Designing a nanobody against an RNA 2',3'-cyclic phosphodiesterase

The target is the Desulfobacter RNA 2',3'-cyclic phosphodiesterase: MDSEKKMKDNPTIRCFIAIILDERTKRQLSRVQAAIRSTGIHAGWPSAQNFHLTLKFLGNISVQTLPCIKTKLSEAVANKARFNITFNRLGVFPNARHPKVIWIGPDKINPEIVALHQDIDSNLNRCHPFVKEKRFSPHITLSRVRYYAKPGTLNKALNVKTDAIEIAVNQIHLIESRLYSSGAVHSSLFCAGLKSSRRLQPWGKS

The starting binder is a nanobody (VHH): QVQLVESGGGLVQAEGSLRLSCLVSGDTSGVFFMGWYRQAPGKQREFVARILQNGNTDYADSVRGRFTISKDNSKKTLYLQMGSLQPEDTAVYYCRLLEFHSYWGQGTQVTVSS

The two are predicted to dock like this:
């Protein structure tokens, strides 16, 4: 609640929680993006450096919340093993009638990323009452469609050939987003790693 | 334990320059940002400038273009180069470091005479 403290001391940071992709995965995504672009759809095209898998949007947050977020993010992943998720399906948000985003995502529910999202959401809610999203749909944005798209062009874009892409989930990041005239620039503030393998109980060593 | 010691304040004429320093001691490996705040008599403490862990900087609108924040990691020192100073810049300036908790220096007085 913004209660009209219009002071010059208002240092907020626009942030989200995400998985950052490796260079091989970014190259695979760039090929899919290029195929979509070749259909002639009028759109904005995120740079490959900005490809990411969002786990939770935080919006503008007070910098004083950052220590709590770091602690709760680390707690959310403390006992989670690393995993992969397969992305192989193109889709659109909010819907094909009013397309704003073309994305790539999984063709079936991945229980591990759903659980990760839920744990992040519940832990971060202890820091701040962030807006709870009704549905978590893991996806990577490839295109931001403009309102000029011709009807047949969208269908052609959604039907480009898409090879399966394996997304490694090894760590999660708090990302700051800054908007410039040239586009958004994303930069990690910190990260938390998932476990490299399931740990055996240590009590067997003496 | 982190400790912050400010220096470089003083009396300066309008349009003058000052450089504030903040010596940081202790472990800073978990720092989210370092920055400067100021408090004029009878006013709330206000943000001046900061450097985030990712290297990005921010400035209050009232100082943008006149002040420059920087750091020297080898000397563990945060700086505020203040130029084109005006009487309205008169305040106690505080160094801040945000890690697990917020750490504040004791402040250094800057007085800008007309």
């Amino acid at each position: 609640m913004d209660s009209e403290k219009k002071m010059k001391d208002n240092p907020t940071i626009r942030c989200f929680i995400a998985i950052i992709l490796d260079e091989r995965t970014k190259r695979q995504l760039s090929r899919v993006q290029a195929a979509i672009r070749s259909t002639g759809i009028h759109a904005g095209w995120p740079s490959a450096q900005n490809f990411h898998l969002t786990l939770k949007f935080l919006g503008n947050i007070s910098v004083q919340t950052l220590p709590c977020i770091k602690t709760k993010l680390s707690e959310a992943v403390a006992n989670k093993a690393r995993f992969n998720i397969t992305f192989n399906r193109l889709g659109v948000f909010p819907n094909a009638r009013h397309p704003k985003v073309i994305w790539i995502g999984p063709d079936k529910i991945n229980p591990e990323i759903v659980a990760l999202h839920q744990d992040i959401d519940s832990n971060l809610n202890r820091c701040h009452p962030f807006v709870k999203e009704k549905r978590f749909s893991p996806h990577i944005t490839l295109s931001r469609v403009r309102y000029y798209a011709k009807p047949g062009t969208l269908n052609k874009a959604l039907n480009v050939k898409t090879d399966a892409i394996e997304i490694a989930v090894n760590q999660i990041h708090l990302i700051e987003s800054r908007l410039y005239s040239s586009g958004a620039v994303h930069s990690s503030l910190f990260c938390a790693g998932l476990k490299s393998s399931r740990r055996l109980q240590p009590w067997g060593k003496s | 334990q982190v400790q912050l010691v400010e220096s470089g304040g003083g009396l300066v004429q309008a349009e003058g320059s000052l450089r504030l320093s903040c010596l940081v001691s202790g472990d800073t490996s978990g720092v989210f940002f370092m920055g400067w705040y100021r408090q004029a008599p009878g006013k709330q403490r206000e943000f001046v400038a900061r450097i985030l862990q990712n290297g990005n900087t921010d400035y209050a609108d009232s100082v943008r273009g006149r002040f420059t924040i920087s750091k020297d990691n080898s000397k563990k020192t945060l700086y505020l180069q203040m130029g084109s100073l005006q009487p309205e810049d008169t305040a106690v300036y505080y160094c801040r470091l945000l890690e697990f908790h917020s750490y504040w220096g004791q402040g250094t007085q800057v007085t800008v005479s007309s």

The target site spans a helix and loop from Lys5 to Pro11, a helix from Val63 to Thr71, and strands carrying Ile13, Glu176, Arg178 and Ser187 to Phe190. Numbering is sequential along each chain, without an antibody scheme, and every replacement is in the binder. All structures and outcomes here come from models, and none has been checked by experiment.

Asn56 and Asp58 in the starting binder's CDR2 make no steady target contact. What do N56D and D58E do together?

Prediction: The modelled interaction gets weaker, and no reliable pose emerges. The pair adds negative charge, but neither replacement can be singled out. The starting design remains the running best.

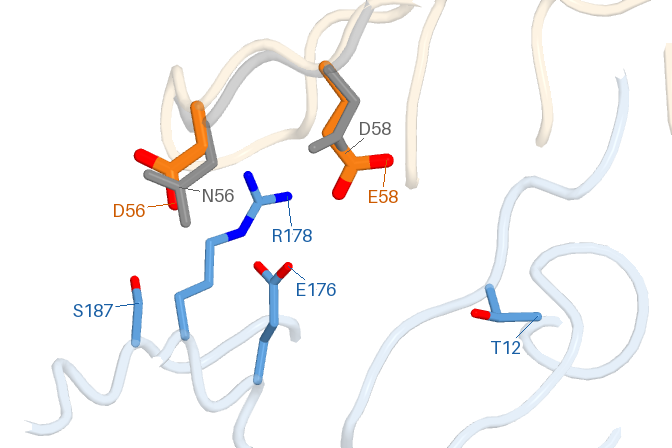
N56D and D58E overlaid on the earlier pose near target Glu176 and Arg178, with old side chains gray, new ones orange and target residues blue. Each close-up shows one of several predicted models, with close polar atoms joined by dashes; the text follows the consensus of the predictions, so the two can differ.

Binder Arg50, also in CDR2, has no consistent partner on the target. How does R50P fare?

Prediction: Predicted binding is weaker, with the binder's placement uncertain. Proline restricts the backbone and cannot donate a backbone hydrogen bond, which may disturb the base of CDR2. It is dropped.

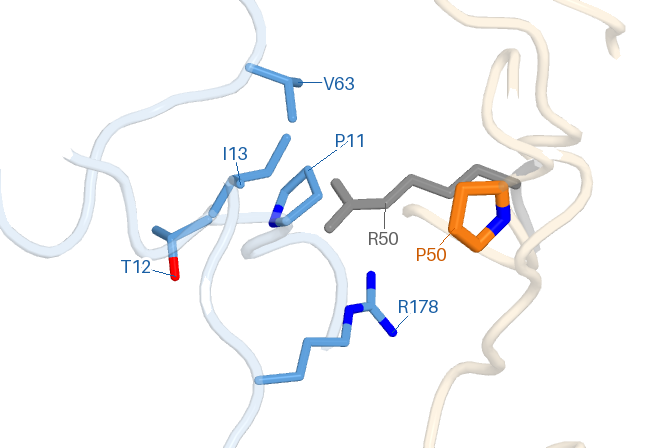
R50P overlaid on the earlier pose, with target Pro11, Val63 and Arg178.

What happens when the same unpartnered Arg50 undergoes R50L?

Prediction: The modelled interface improves. The pose shifts, and Leu50 rests against target Pro11. Binder Leu52 now meets target Leu189, and binder Arg96 hydrogen-bonds to target Gln64. An uncharged side chain probably suits this nonpolar patch, provided it leaves the backbone undisturbed. This variant becomes the running best.

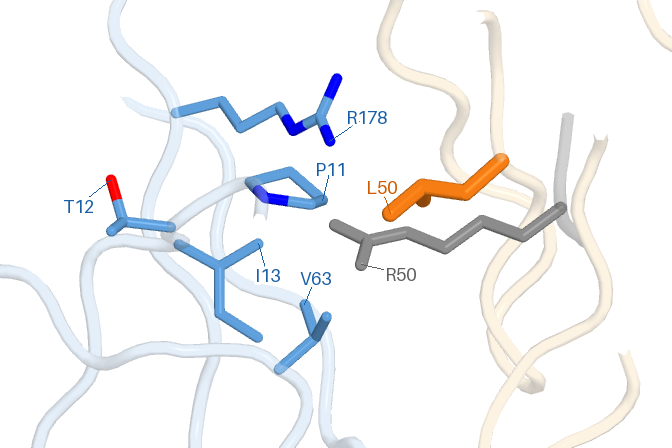
R50L with target Pro11, Val63 and Arg178.

Binder Leu52 lies against target Ile13 and Leu189. What follows from L52T?

Prediction: Predicted binding is much weaker, and the model finds no dependable pose. Shorter and more polar, threonine probably cannot fill the space between these hydrophobic partners. Leu52 stays.

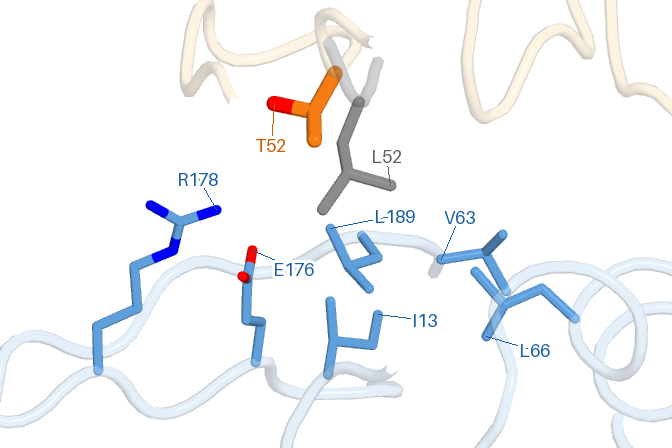
L52T with target Ile13 and Leu189.

In CDR1, binder Phe33 touches target Val63. What is the effect of F33I?

Prediction: The modelled interface deteriorates sharply. Ile33 reaches both Val63 and Leu66 on the target, but binder Phe32 loses target Pro67. The ring at 33 may help position its neighbour, so an extra contact need not mean a better fit. Phe33 is retained.

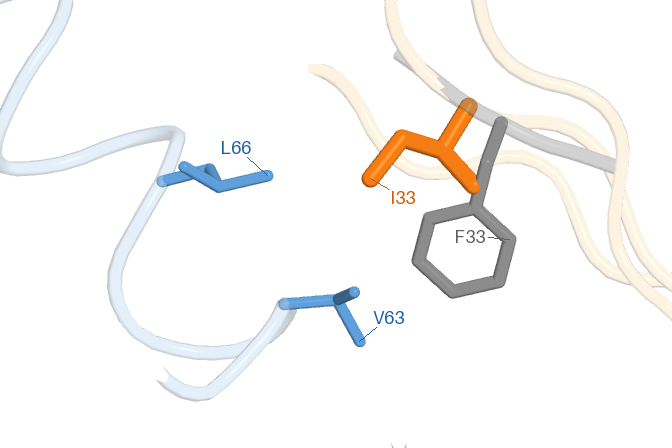
F33I with target Val63 and Leu66.

Binder Gln53 hydrogen-bonds to the backbone of target Leu189. How does Q53S compare?

Prediction: The modelled interaction gets stronger. Ser53 makes the same bond, so the contacts alone do not explain the gain, though a shorter side chain may give up less freedom on binding. Q53S joins the running best.

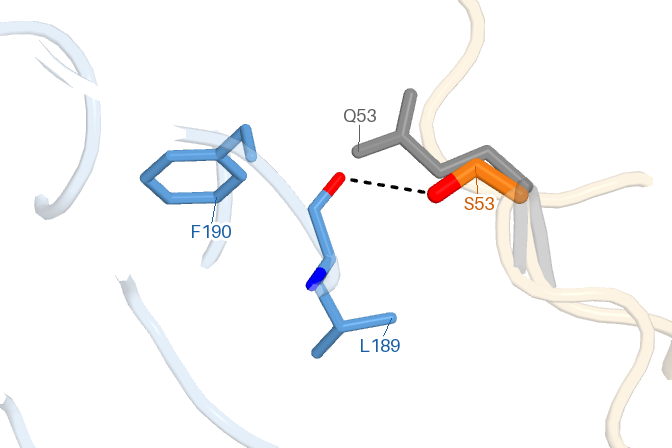
Q53S with target Leu189 and Phe190.

In CDR3, binder Glu99 grazes target Pro67, and binder Ser102 hydrogen-bonds to target Glu4. What comes of E99A with S102D?

Prediction: Predicted binding is stronger. Ala99 still only brushes Pro67, while Asp102 has no lasting target contact. These contacts offer no clear explanation, and neither replacement can take the credit alone. Both are carried forward.

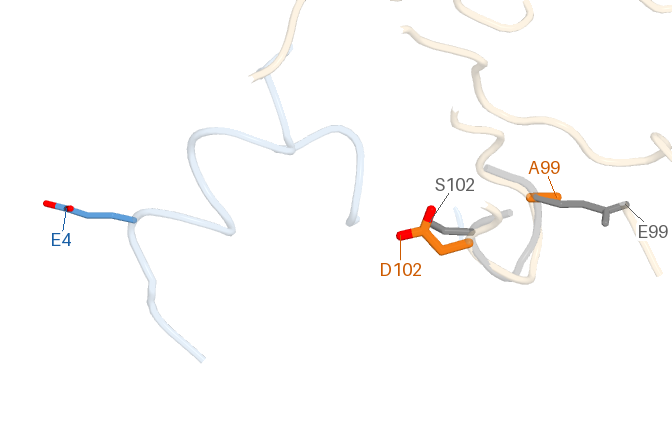
E99A and S102D with target Glu4.

Binder Gly30 in CDR1 makes no steady contact with the target. What does G30E change?

Prediction: The modelled interface improves. Glu30 forms a salt bridge with target Lys70, and binder Gln44, Leu98 and Phe100 gain contacts with target Lys5, Gln64 and Lys70, respectively. The charge pair plausibly steadies the binder against the helix. This is the new running best.

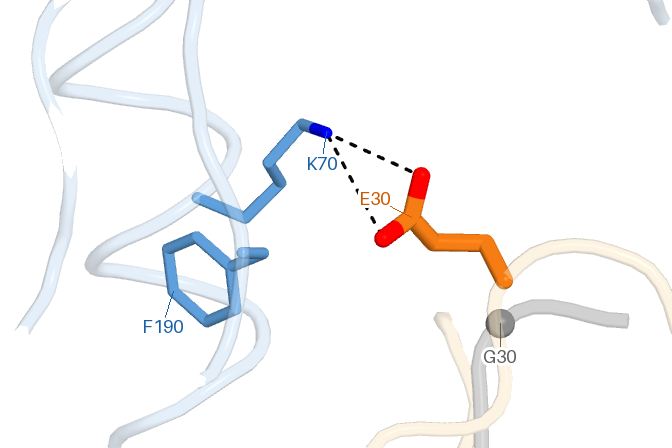
G30E with target Lys70 and Phe190.

Binder Leu50 now touches target Pro11 and Val63, while binder Ala99 skims target Pro67. Where do L50I and A99D lead?

Prediction: Predicted binding is about the same. Both positions keep their partners, as might be expected for a similar hydrophobe at 50 and a peripheral residue at 99. Binder Tyr37 gains a hydrogen bond to target Asn10, but binder Leu98 leaves target Gln64. The running best stands.

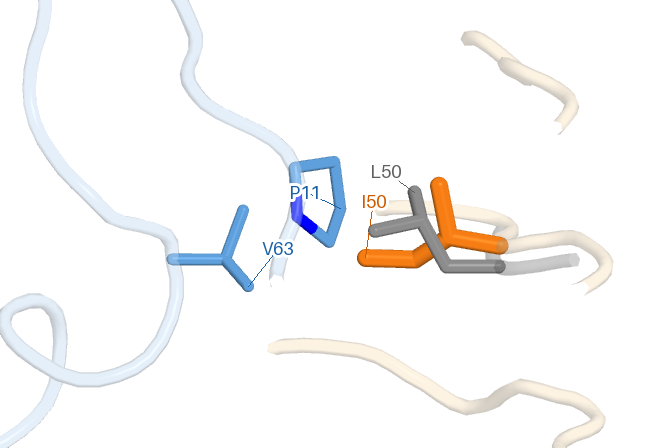
L50I with target Pro11 and Val63.

Binder Phe32 nestles among target Leu66, Pro67, Lys70 and Phe190. What does F32S do?

Prediction: The modelled interaction gets far weaker. Ser32 keeps Leu66 and Pro67 and hydrogen-bonds to Lys70, but loses Phe190. Target Lys70 also loses binder Phe100, and its salt bridge with binder Glu30 gives way to a backbone hydrogen bond. The new polar bonds apparently cannot make up for the ring's broad surface. Phe32 stays.

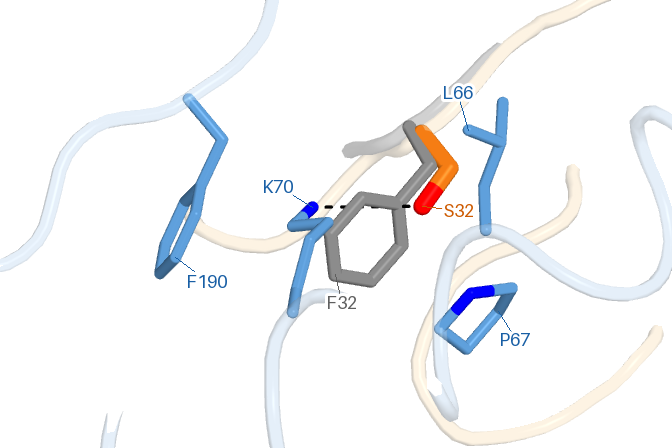
F32S with target Leu66, Pro67, Lys70 and Phe190.

Binder Phe32 has those same partners, and binder Asn54 hydrogen-bonds to target Glu176 while touching Ser187 and Leu189. How does F32Y with N54T fare?

Prediction: The modelled interface deteriorates greatly. Tyr32 keeps the ring's contacts, and Thr54 keeps Ser187 and Leu189 but loses the Glu176 bond. Binder Ser53 loses its hydrogen bond too, and binder Gln44 and Phe100 part from target Lys5 and Lys70. A loosened CDR2, a poorly accommodated tyrosine hydroxyl or both could be responsible. Neither replacement is kept.

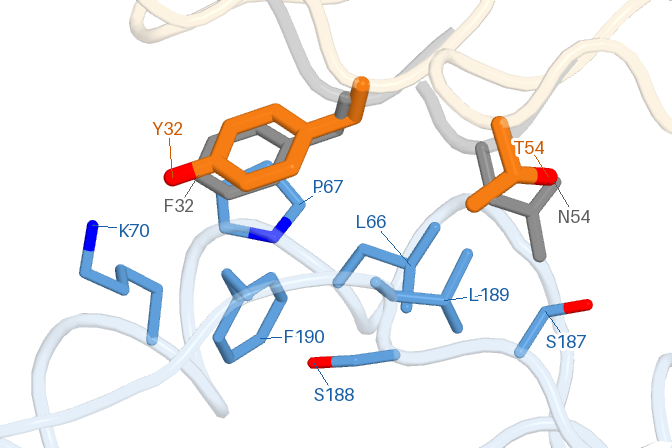
F32Y and N54T with target Leu66, Lys70, Ser187, Leu189 and Phe190.

Binder Leu50 contacts target Pro11 and Val63, and the backbone of binder Thr57 hydrogen-bonds to target Arg178. What about L50Y with T57E?

Prediction: The modelled interaction is essentially unchanged. Tyr50 keeps Pro11 and trades Val63 for a hydrogen bond to Arg178. Glu57 preserves the backbone bond, which needs no particular side chain. Elsewhere, gains at target Lys8, Asp9 and Pro11 may offset losses at Lys5 and Gln64. The pair is not adopted.

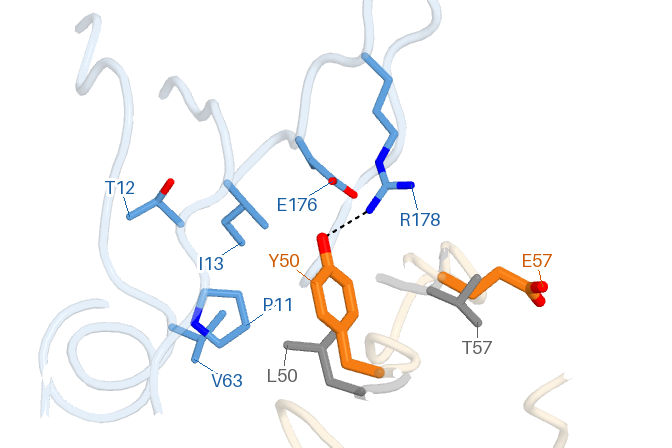
L50Y and T57E with target Pro11, Val63 and Arg178.

Binder Leu52 sits against target Ile13 and Leu189, and binder Arg96 now hydrogen-bonds to target Asn10. What results from L52T with R96K?

Prediction: Predicted binding is far weaker, with no trustworthy pose. L52T alone caused a large loss earlier and could account for this one, so little can be said about Lys96. Both are discarded.

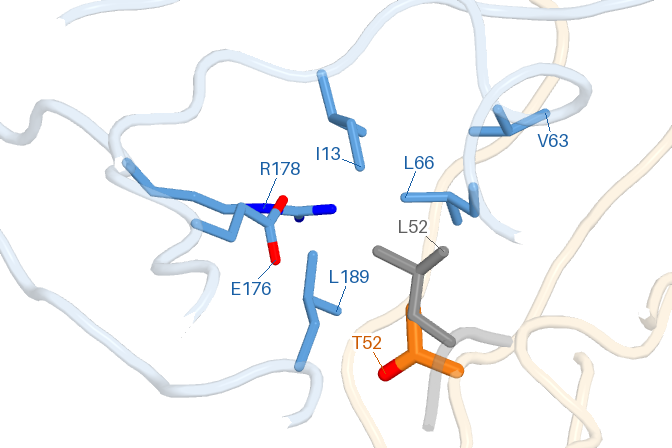
L52T overlaid on the earlier pose, with target Ile13 and Leu189.

What does F32L do to binder Phe32's fit against target Leu66, Pro67, Lys70 and Phe190?

Prediction: The modelled interaction gets weaker, though less so than with serine. Leu32 holds the hydrophobic partners but loses Lys70, and the contacts that binder Gln44, Leu98 and Phe100 gained with G30E disappear. Leucine seems to supply the nonpolar character without the ring's reach. Phe32 remains.

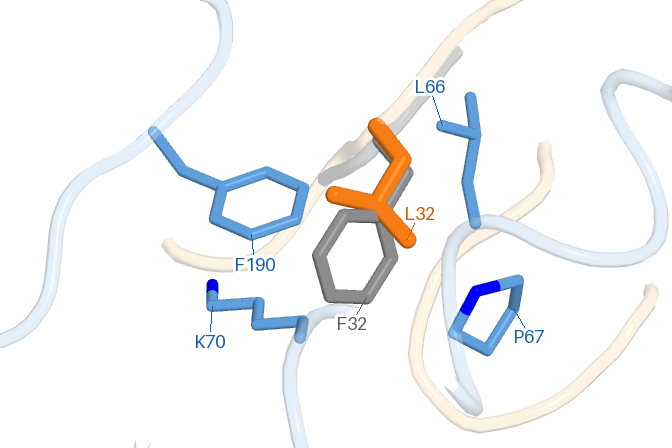
F32L with target Leu66, Pro67, Lys70 and Phe190.

Binder Phe100 in CDR3 leans on target Pro67 and Lys70. What is the effect of F100Y?

Prediction: Predicted binding hardly changes. Tyr100 keeps Pro67 but not Lys70, and binder Gln44 slips from target Lys5. Either ring appears adequate here, and the running best keeps Phe100.

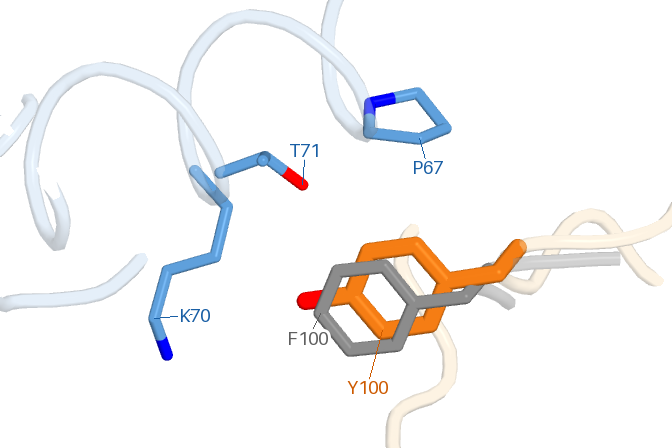
F100Y with target Pro67, Lys70 and Thr71.

With binder Leu52 still against target Ile13 and Leu189, how does L52V fare?

Prediction: The modelled interface deteriorates severely, leaving no well-defined pose. Valine is nonpolar but shares threonine's short, beta-branched shape, which suggests that leucine's length and shape matter beyond hydrophobicity. Leu52 is retained.

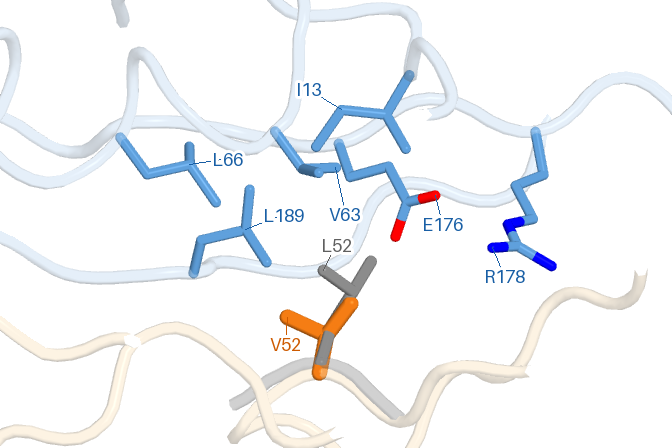
L52V overlaid on the earlier pose, with target Ile13 and Leu189.

The overall best design carries G30E, R50L, Q53S, E99A and S102D. Its predicted binding is far stronger than the starting design's, and its interface is modelled with confidence.

Its sequence is: QVQLVESGGGLVQAEGSLRLSCLVSGDTSEVFFMGWYRQAPGKQREFVALILSNGNTDYADSVRGRFTISKDNSKKTLYLQMGSLQPEDTAVYYCRLLAFHDYWGQGTQVTVSS

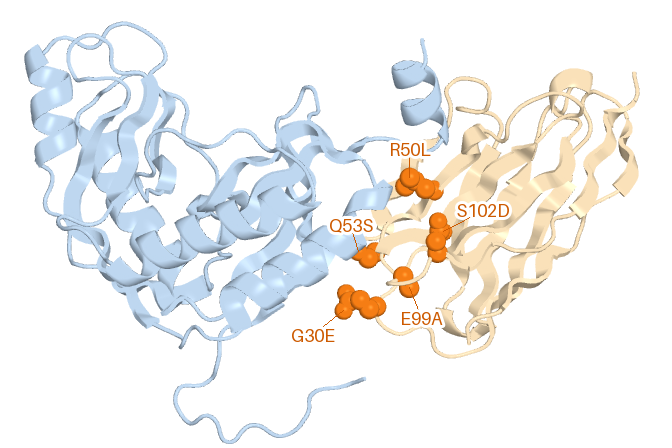
The final complex, with the target pale blue, the binder pale orange and side chains that differ from the start as orange spheres.

For this target, the predictions favor a hydrophobic centre: binder Phe32 against target Leu66, Pro67, Lys70 and Phe190, binder Phe33 against target Val63, and binder Leu52 against target Ile13 and Leu189. Binder position 50, beside target Pro11, does well with leucine and seems to accept isoleucine or tyrosine, while position 100 takes either phenylalanine or tyrosine.

Around that centre, they favor binder Glu30 paired with target Lys70 and a small serine at 53 bonded to the backbone of target Leu189. The best model also has binder Asn54 and Asn56 bonded to target Glu176, and binder Arg96 to target Asn10, though no variant tests these individually. The predictions argue against arginine or proline at 50, short beta-branched residues at 52, and giving up the ring at 32 or 33.